Student: The target is proline racemase: MIYDAENTFLWQKDVASVGTGGIDSDVVYLGKGDAVQPLWLAVTVSAPLSDDATVTVETSEKETMAGKKTLGTFTLAKGERKLAAKLPVGVLGYVRVHVAAASGTLGAAKMNAVLVLDTDL
The starting nanobody, numbered sequentially, is: QVQLQESGGGLVQAGGSLRLSCAASRSLNSRVLMNWYRQPPGMQRELVATIVGYSITLYADSVKGRFTISRDRARNTVYLQMNSLKPEDTGVYYCNAQEIGEGGEEFDDYWGQGTQVTVSS

Folding the sequences together gives this model.
């Protein structure tokens, strides 16, 4: 099996029953502080969502995410299939995303959320 | 605009191997996700493999350990090495590129025309 999960928050995650309480991704260790080269959050879904999805980037000094802080919140709008956003500044070491529906559930889809390193600078 | 052209499909016996290629008409940036999808007969298109930038590879569970995605910067080409092929791998294989533009204002989506893979028992 060949894969690399170190920059991956979600991979083919079934989001059909994700509601307003949301779900947490895997925790990714990025180290403290901001990288010289930008990282991009790319979120894609296999089918248009039934509701807006809020994607919240959270960070902590601890792998358990205790004491977490919000770095930023993005919306993958109902009906859209992809979102790209620069990873916000202020990383404390560990990062994850929290994904929640705005009011209902996200509907039948699979979600990928990954970090993309911009090496073209 | 980017044109993607798949090649390497064909008829192969179960247990055999094929290598698919997807040539891009220009260099794609480092912020690209290159995907292989397949569409089995009478079914919906499904994601098979993704390479994020040049290094992070992700696979559908049904192909893990058998398929390998890779990207050649010098040739502007993405490959899908398919080993230990099964009849259920039969379908049209599509190359897809999702490129994040500078500044994040564009998240462009490009598709190839597809190449037929048929795995006989």
């Amino acid at each position: 099996m060949i894969y690399d999960a170190e920059n991956t928050f979600l991979w083919q995650k079934d989001v059909a029953s994700v509601g307003t309480g949301g779900i947490d991704s895997d925790v990714v260790y990025l180290g403290k502080g901001d990288a010289v080269q930008p990282l991009w959050l790319a979120v894609t879904v296999s089918a248009p969502l039934s509701d807006d999805a809020t994607v919240t980037v959270e960070t902590s000094e601890k792998e358990t995410m205790a004491g977490k802080k919000t770095l930023g919140t993005f919306t993958l709008a109902k009906g859209e299939r992809k979102l790209a956003a620069k990873l916000p500044v202020g990383v404390l070491g560990y990062v994850r995303v929290h994904v929640a529906a705005a009011s209902g559930t996200l509907g039948a889809a699979k979600m990928n959320a990954v970090l993309v390193l911009d090496t073209d600078l | 605009q980017v044109q993607l052209q798949e090649s390497g499909g064909g008829l192969v016996q179960a247990g055999g191997s094929l290598r698919l290629s997807c040539a891009a008409s220009r260099s794609l940036n480092s912020r690209v996700l290159m995907n292989w999808y397949r569409q089995p007969p009478g079914m919906q298109r499904e994601l098979v493999a993704t390479i994020v930038g040049y290094s992070i590879t992700l696979y559908a569970d049904s192909v893990k350990g058998r398929f390998t995605i890779s990207r050649d910067r010098a040739r502007n080409t993405v490959y899908l090495q398919m080993n230990s092929l099964k009849p259920e791998d039969t379908g049209v294989y599509y190359c897809n590129a999702q490129e994040i533009g500078e500044g994040g204002e564009e998240f462009d989506d490009y598709w190839g025309q597809g190449t037929q893979v048929t795995v006989s028992s």

Tutor: Every structure and binding outcome here is a computational prediction, and none comes from an assay.

Student: How does L58->Y, in the binder's CDR2, look for binding?

Tutor: Poor; predicted binding deteriorates. Leucine rests against target T8 and W11. Tyrosine keeps both, hydrogen-bonds to T8 and reaches V114, but binder Y59 loses its backbone hydrogen bond to W11. The larger ring may displace its neighbor, so the starting design remains the running best.

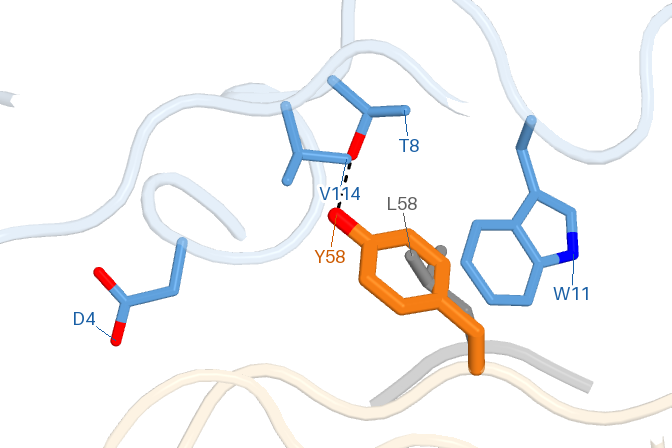
L58->Y beside target T8, W11 and V114, with the old side chain gray, the new one orange and the target's residues blue. The close-ups each come from a single predicted structure, whose polar contacts are dashed; the text goes by what most predictions agree on, which may be fewer bonds.

Student: Do L33->R in CDR1 and G103->L in CDR3 together render the binder less effective?

Tutor: Yes, far less effective by prediction. Binder L33 grazes target A42, V114 and V116, and G103 grazes W40. The mutant has no reliable docked arrangement. A charge may be unwelcome on that nonpolar patch, but either replacement could be responsible.

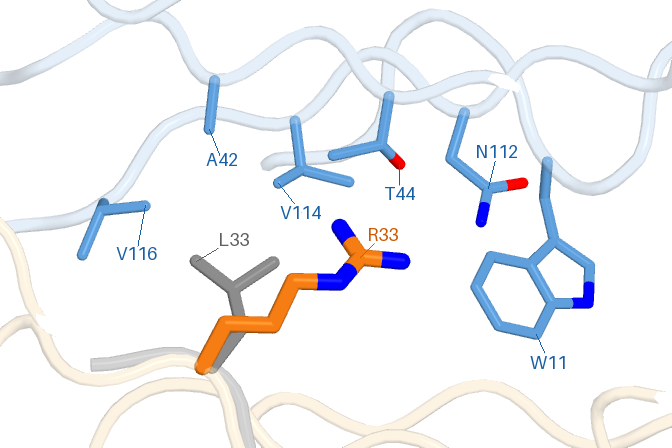
L33->R, laid onto the earlier design's pose, near target A42, V114 and V116.

Student: Can I56->R, in CDR2, be regarded as beneficial for engaging the target?

Tutor: Yes, it is predicted to be beneficial, and it becomes the running best. Isoleucine lies against target D4 and N7, whereas arginine hydrogen-bonds to the backbone of N7. This polar loop plausibly prefers a long side chain that can donate hydrogen bonds.

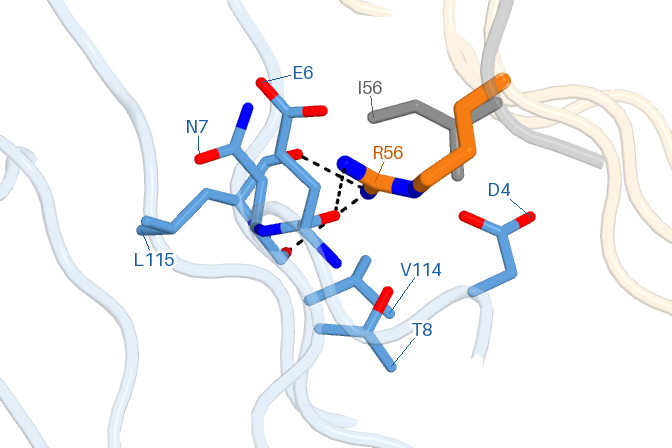
I56->R near target D4, E6, N7 and T8.

Student: Is the F107->E mutant, in CDR3, worth synthesizing if I want tighter binding?

Tutor: No, it is expected to bind far worse. Phenylalanine covers target A42, T44, K82, L83 and A84, and its backbone hydrogen-bonds to K82. With glutamate, no trustworthy pose emerges. Despite the nearby lysine, these strands seem to need nonpolar cover here.

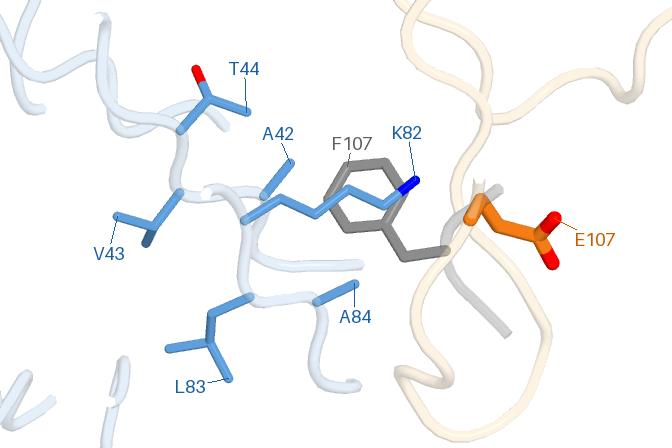
F107->E by target A42, T44, K82, L83 and A84.

Student: Would S30->D, in CDR1, be a step backward?

Tutor: Yes, modelled binding worsens. Serine hydrogen-bonds to target D118, T119 and D120. Aspartate holds on only to T119 and brings its negative charge close to D120. Repulsion and the lost bonds probably both contribute.

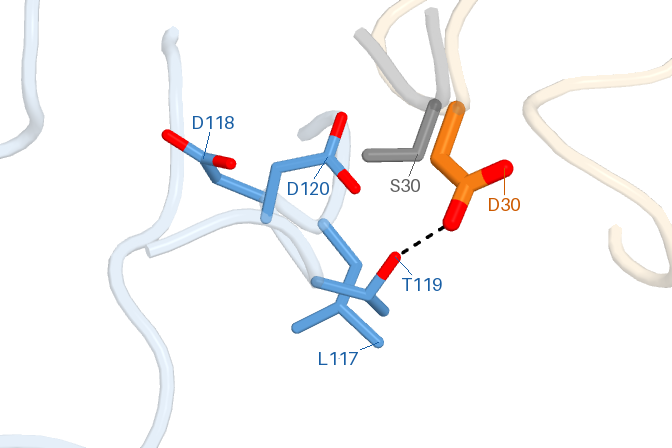
S30->D beside target D118, T119 and D120.

Student: How does R56->Q look?

Tutor: Unremarkable, with predicted binding about unchanged, so the running best keeps arginine. The bond to the target's N7 backbone gives way to one with T8, plus packing against D4, A5 and N7. Binder framework residue R73 also gains a salt bridge to target D120. Positive charge at position 56 appears dispensable when another long, polar side chain stands in.

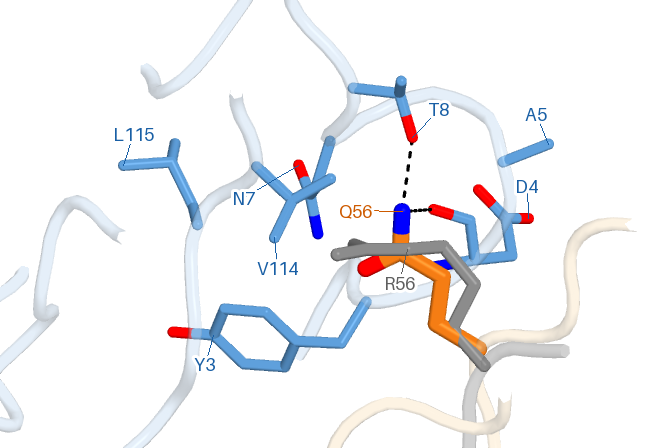
R56->Q among target D4, A5, N7 and T8.

Student: Does Q98->F, in CDR3, make the binder less effective?

Tutor: No, more effective in the prediction, and this mutant is the new running best. Glutamine only brushes target T44 and K82, while phenylalanine settles onto both and onto A42 and A84. The ring likely fills underused space over these small residues. Binder L33 now meets A42 as F107 leaves it, N96 hydrogen-bonds to K82, and R73 pairs with D120, although S30 gives up some hydrogen bonding.

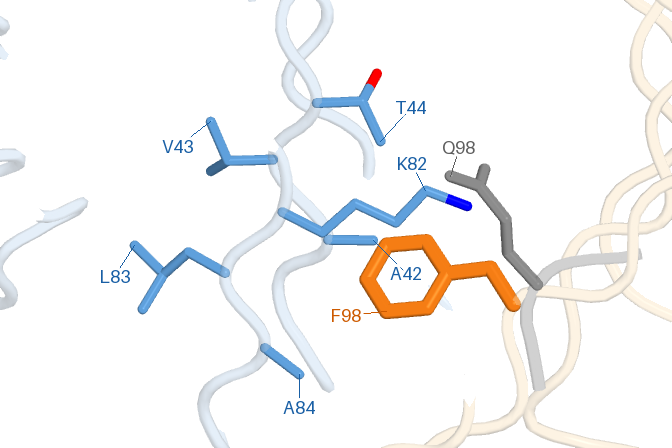
Q98->F over target A42, T44, K82 and A84.

Student: Can S30->Y be regarded as beneficial?

Tutor: No, it is computed to be detrimental. Tyrosine merely leans on target D118, forfeiting serine's hydrogen bonds along D118 to D120, and binder R31 stops packing against D118. Since uncharged tyrosine falls short as aspartate does, the fit of serine's small hydroxyl probably matters.

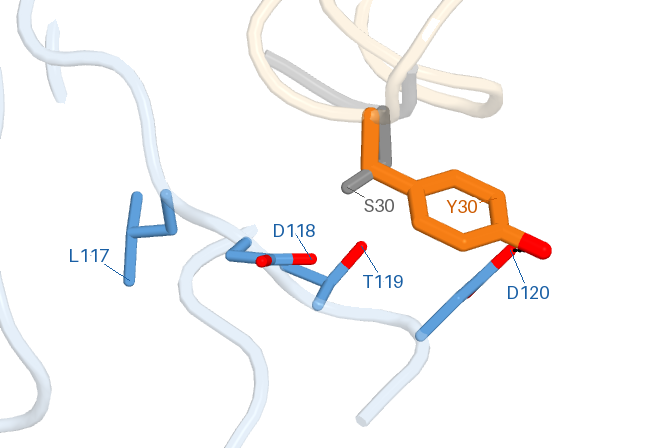
S30->Y next to target D118, T119 and D120.

Student: Is a mutant with N29->S in CDR1 and D109->N in CDR3 worth making?

Tutor: No, it should bind far worse, going by the prediction. Binder N29 has only a faint contact with target D120, and serine has nothing lasting. N109 still touches target K82 but cannot form aspartate's salt bridge, and binder N96 loses its bond to that lysine. The missing charge is a reasonable suspect, though S30 also loses hydrogen bonds and neither replacement is tested alone.

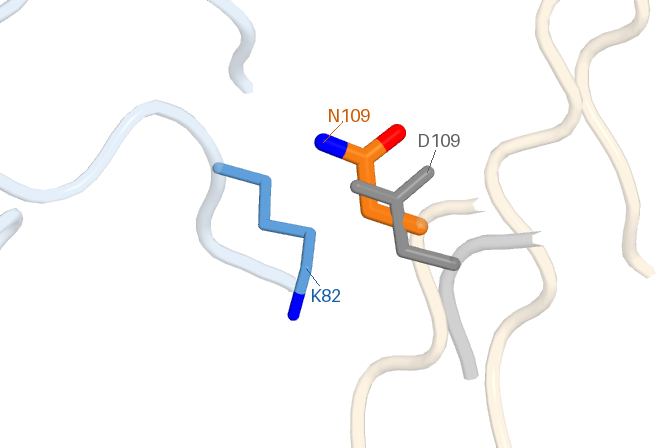
D109->N beside target K82.

Student: Would T50->F in CDR2 with G104->Q in CDR3 be a step backward?

Tutor: Yes, predicted binding worsens. Phenylalanine presses on target W11, which threonine only skims, but binder L47 loses its contact there. Glutamine shifts a backbone hydrogen bond from target A85 to K86 and packs against K86. Meanwhile, binder S30 lets go of D120. The new contacts may come at the expense of existing ones, but I cannot assign the loss to either replacement.

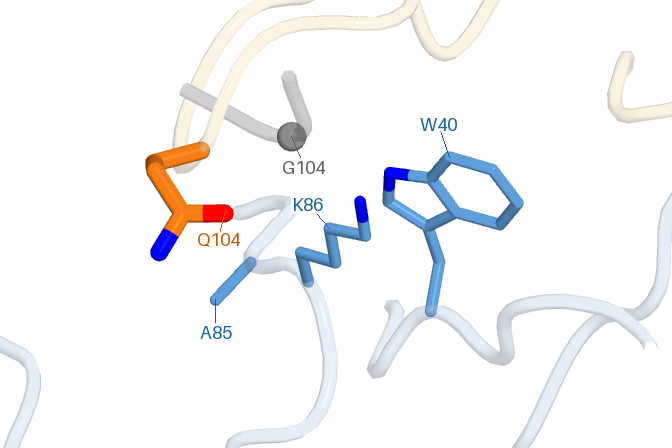
G104->Q near target W40, A85 and K86.

Student: How does F98->N combined with D109->L look?

Tutor: Very poor; modelled binding deteriorates sharply. Neither new residue stays in contact with the target. The ring's cover of A42, T44, K82 and A84 disappears, along with the salt bridge to K82. Binder F107 picks up A42 and T44, apparently without compensating. How much each replacement costs is unresolved.

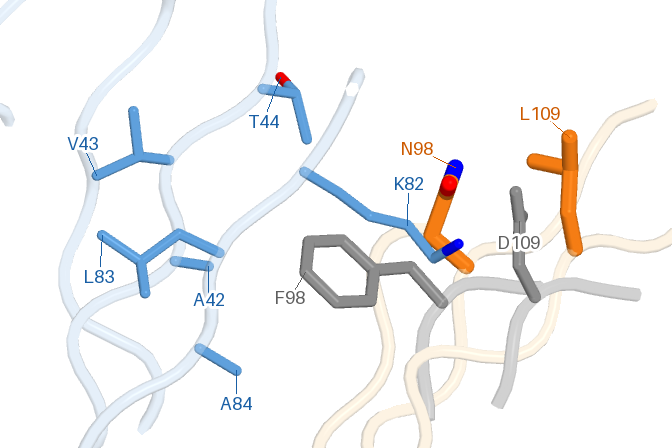
F98->N and D109->L by target A42, T44, K82 and A84.

Student: Does F98->S alone render the binder less effective?

Tutor: Yes, far less, according to the prediction. Serine touches and hydrogen-bonds to target K82 but abandons A42, T44 and A84. This isolates position 98 and suggests that a hydrogen bond cannot stand in for broad nonpolar packing here.

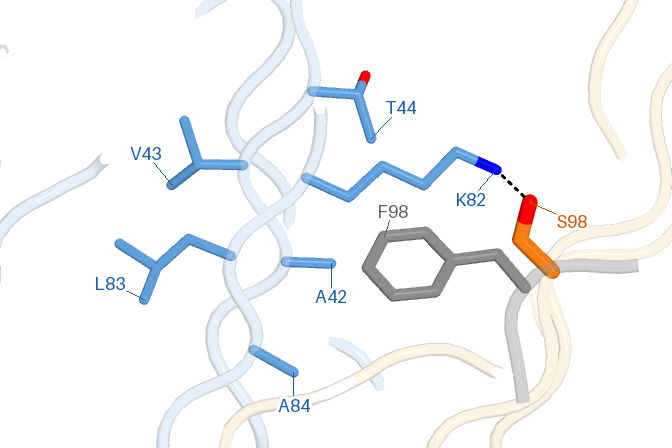
F98->S facing target A42, T44, K82 and A84.

Student: Can R56->S be regarded as beneficial?

Tutor: No, it is predicted to be strongly detrimental. In the running best, arginine lies against target D4 and hydrogen-bonds to the backbones of E6 and L115. Serine touches only Y3, and binder G101 and E102 lose backbone bonds to target W40. Given that glutamine is tolerated, serine is probably too short.

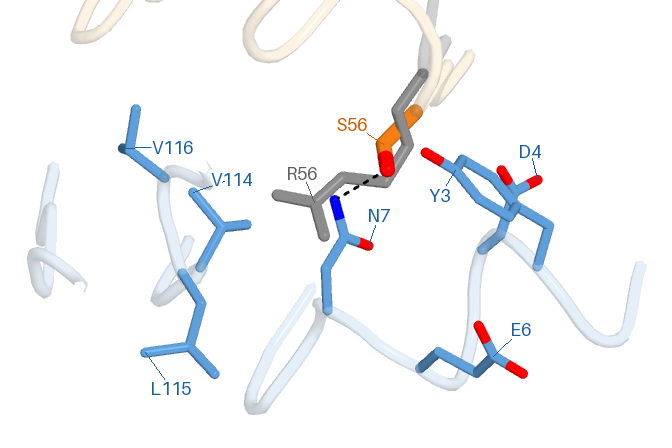
R56->S near target Y3, D4, E6 and L115.

Student: Is the mutant carrying Y54->N in CDR2 and G104->P in CDR3 worth synthesizing?

Tutor: Yes, likely worth it: predicted binding improves, and both replacements enter the running best. Binder position 54 stays marginal, with tyrosine grazing target T119 and D120 and asparagine just T119. Proline moves a backbone hydrogen bond from target A85 to K86, and binder I100 gains V116, while G101 and E102 lose their bonds to W40. The same two new contacts appear in the weaker mutant containing Q104, so they do not explain the gain. Proline may stiffen the loop, but neither replacement can take sole credit.

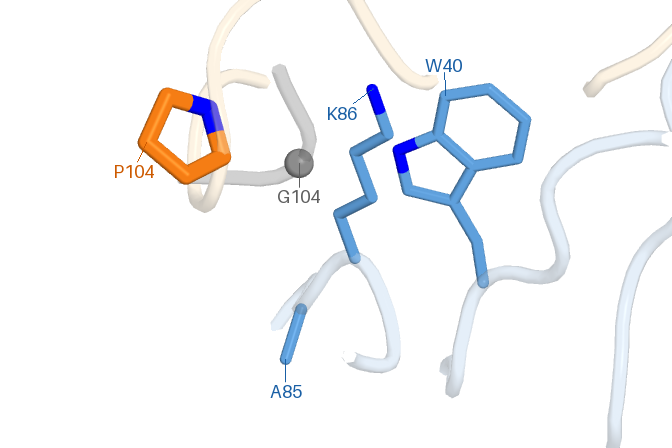
G104->P alongside target W40, A85 and K86.

Student: Would F107->W be a step backward?

Tutor: Yes, computed binding worsens. Both rings sit on target K82 and A84, and binder E105 even adds a contact with A85. The contacts leave the decline unexplained; the larger ring may simply fit less comfortably.

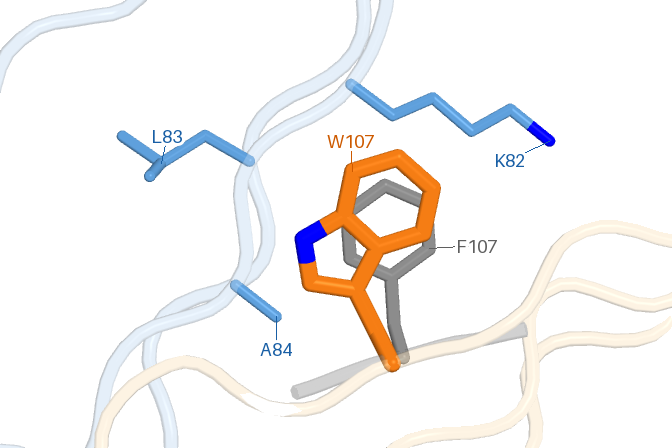
F107->W against target K82, L83 and A84.

Student: How does R31->Y in CDR1 with N96->E, at the base of CDR3, look?

Tutor: Poor; predicted binding declines. Tyrosine keeps arginine's packing on target W40 and D118, adds P38, V116 and L117, and hydrogen-bonds to the P38 backbone, but the salt bridge to D118 is gone. Glutamate turns a hydrogen bond with target K82 into a salt bridge. Binder S30 slips off T119, and I100 off A84. Those losses may outweigh the additions, though the two effects cannot be separated.

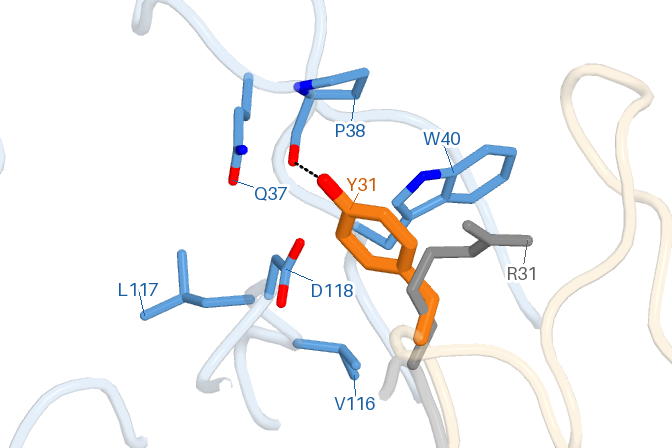
R31->Y among target P38, W40, V116, L117 and D118.

Student: Does R31->I on its own make the binder less effective?

Tutor: Yes, it is predicted to be far less effective. Isoleucine retains target W40 and reaches L121, but cannot pair with D118. Binder S30 loses its bonds to D118 and T119, while V52, N54 and R56 now meet D120. That suggests arginine helps hold the target's acidic tail in position.

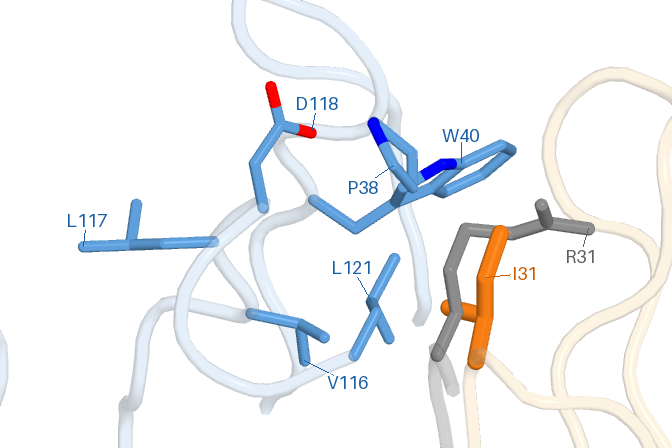
R31->I near target W40, D118 and L121.

Student: Can S30->R together with F98->N be regarded as beneficial?

Tutor: No, it is highly detrimental in the prediction. Arginine only skims target L117 and D118, losing serine's hydrogen bonds despite its complementary charge. Asparagine just brushes T44, where the ring covers A42, K82 and A84. Other replacements show both positions to be sensitive, so both may contribute.

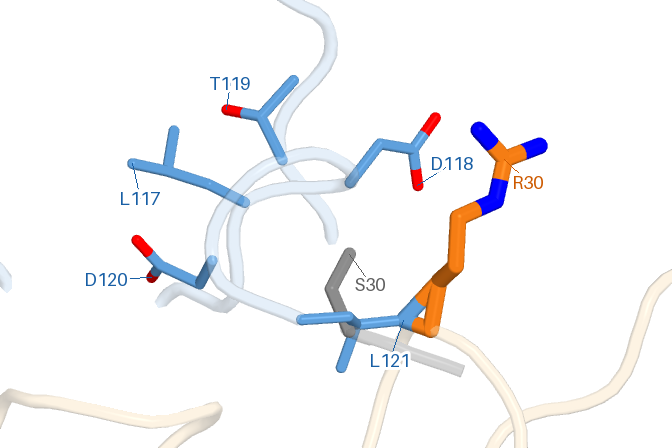
S30->R beside target L117, D118, T119 and D120.

Student: Which design is best overall?

Tutor: The one carrying Y54->N, I56->R, Q98->F and G104->P. It is predicted to bind far better than the start, with a confidently modelled interface.

Its sequence is: QVQLQESGGGLVQAGGSLRLSCAASRSLNSRVLMNWYRQPPGMQRELVATIVGNSRTLYADSVKGRFTISRDRARNTVYLQMNSLKPEDTGVYYCNAFEIGEGPEEFDDYWGQGTQVTVSS

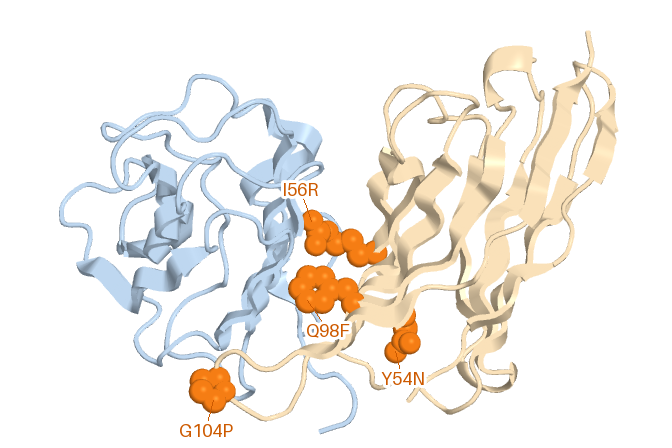
The whole final complex, with the target pale blue, the binder pale orange and side chains that differ from the start as orange spheres.

Student: What does this target want from a binder?

Tutor: The predictions favor nonpolar cover on the target strands bearing A42, K82 and A84, supplied by phenylalanines at binder positions 98 and 107. Binder L33 and I100 extend that cover, with I100 reaching W40 and V116. Around its edge, D109 and N96 engage target K82, and P104 bonds through its backbone to K86, although their individual contributions are untested.

At the target's D118 to D120 tail, the predictions favor a small hydroxyl at binder position 30 and arginine at 31, with R73 pairing with D120. The target loop from D4 to T8 suits a long, polar side chain at binder position 56, either arginine or glutamine. Target W11 is served by binder L47, T50, L58 and the Y59 backbone.

They disfavor small polar residues at binder position 98, glutamate or tryptophan at 107, aspartate or tyrosine at 30, isoleucine at 31, serine at 56 and tyrosine at 58. Above all, they discourage adding contacts at the cost of the aromatic packing or the polar hold on the tail.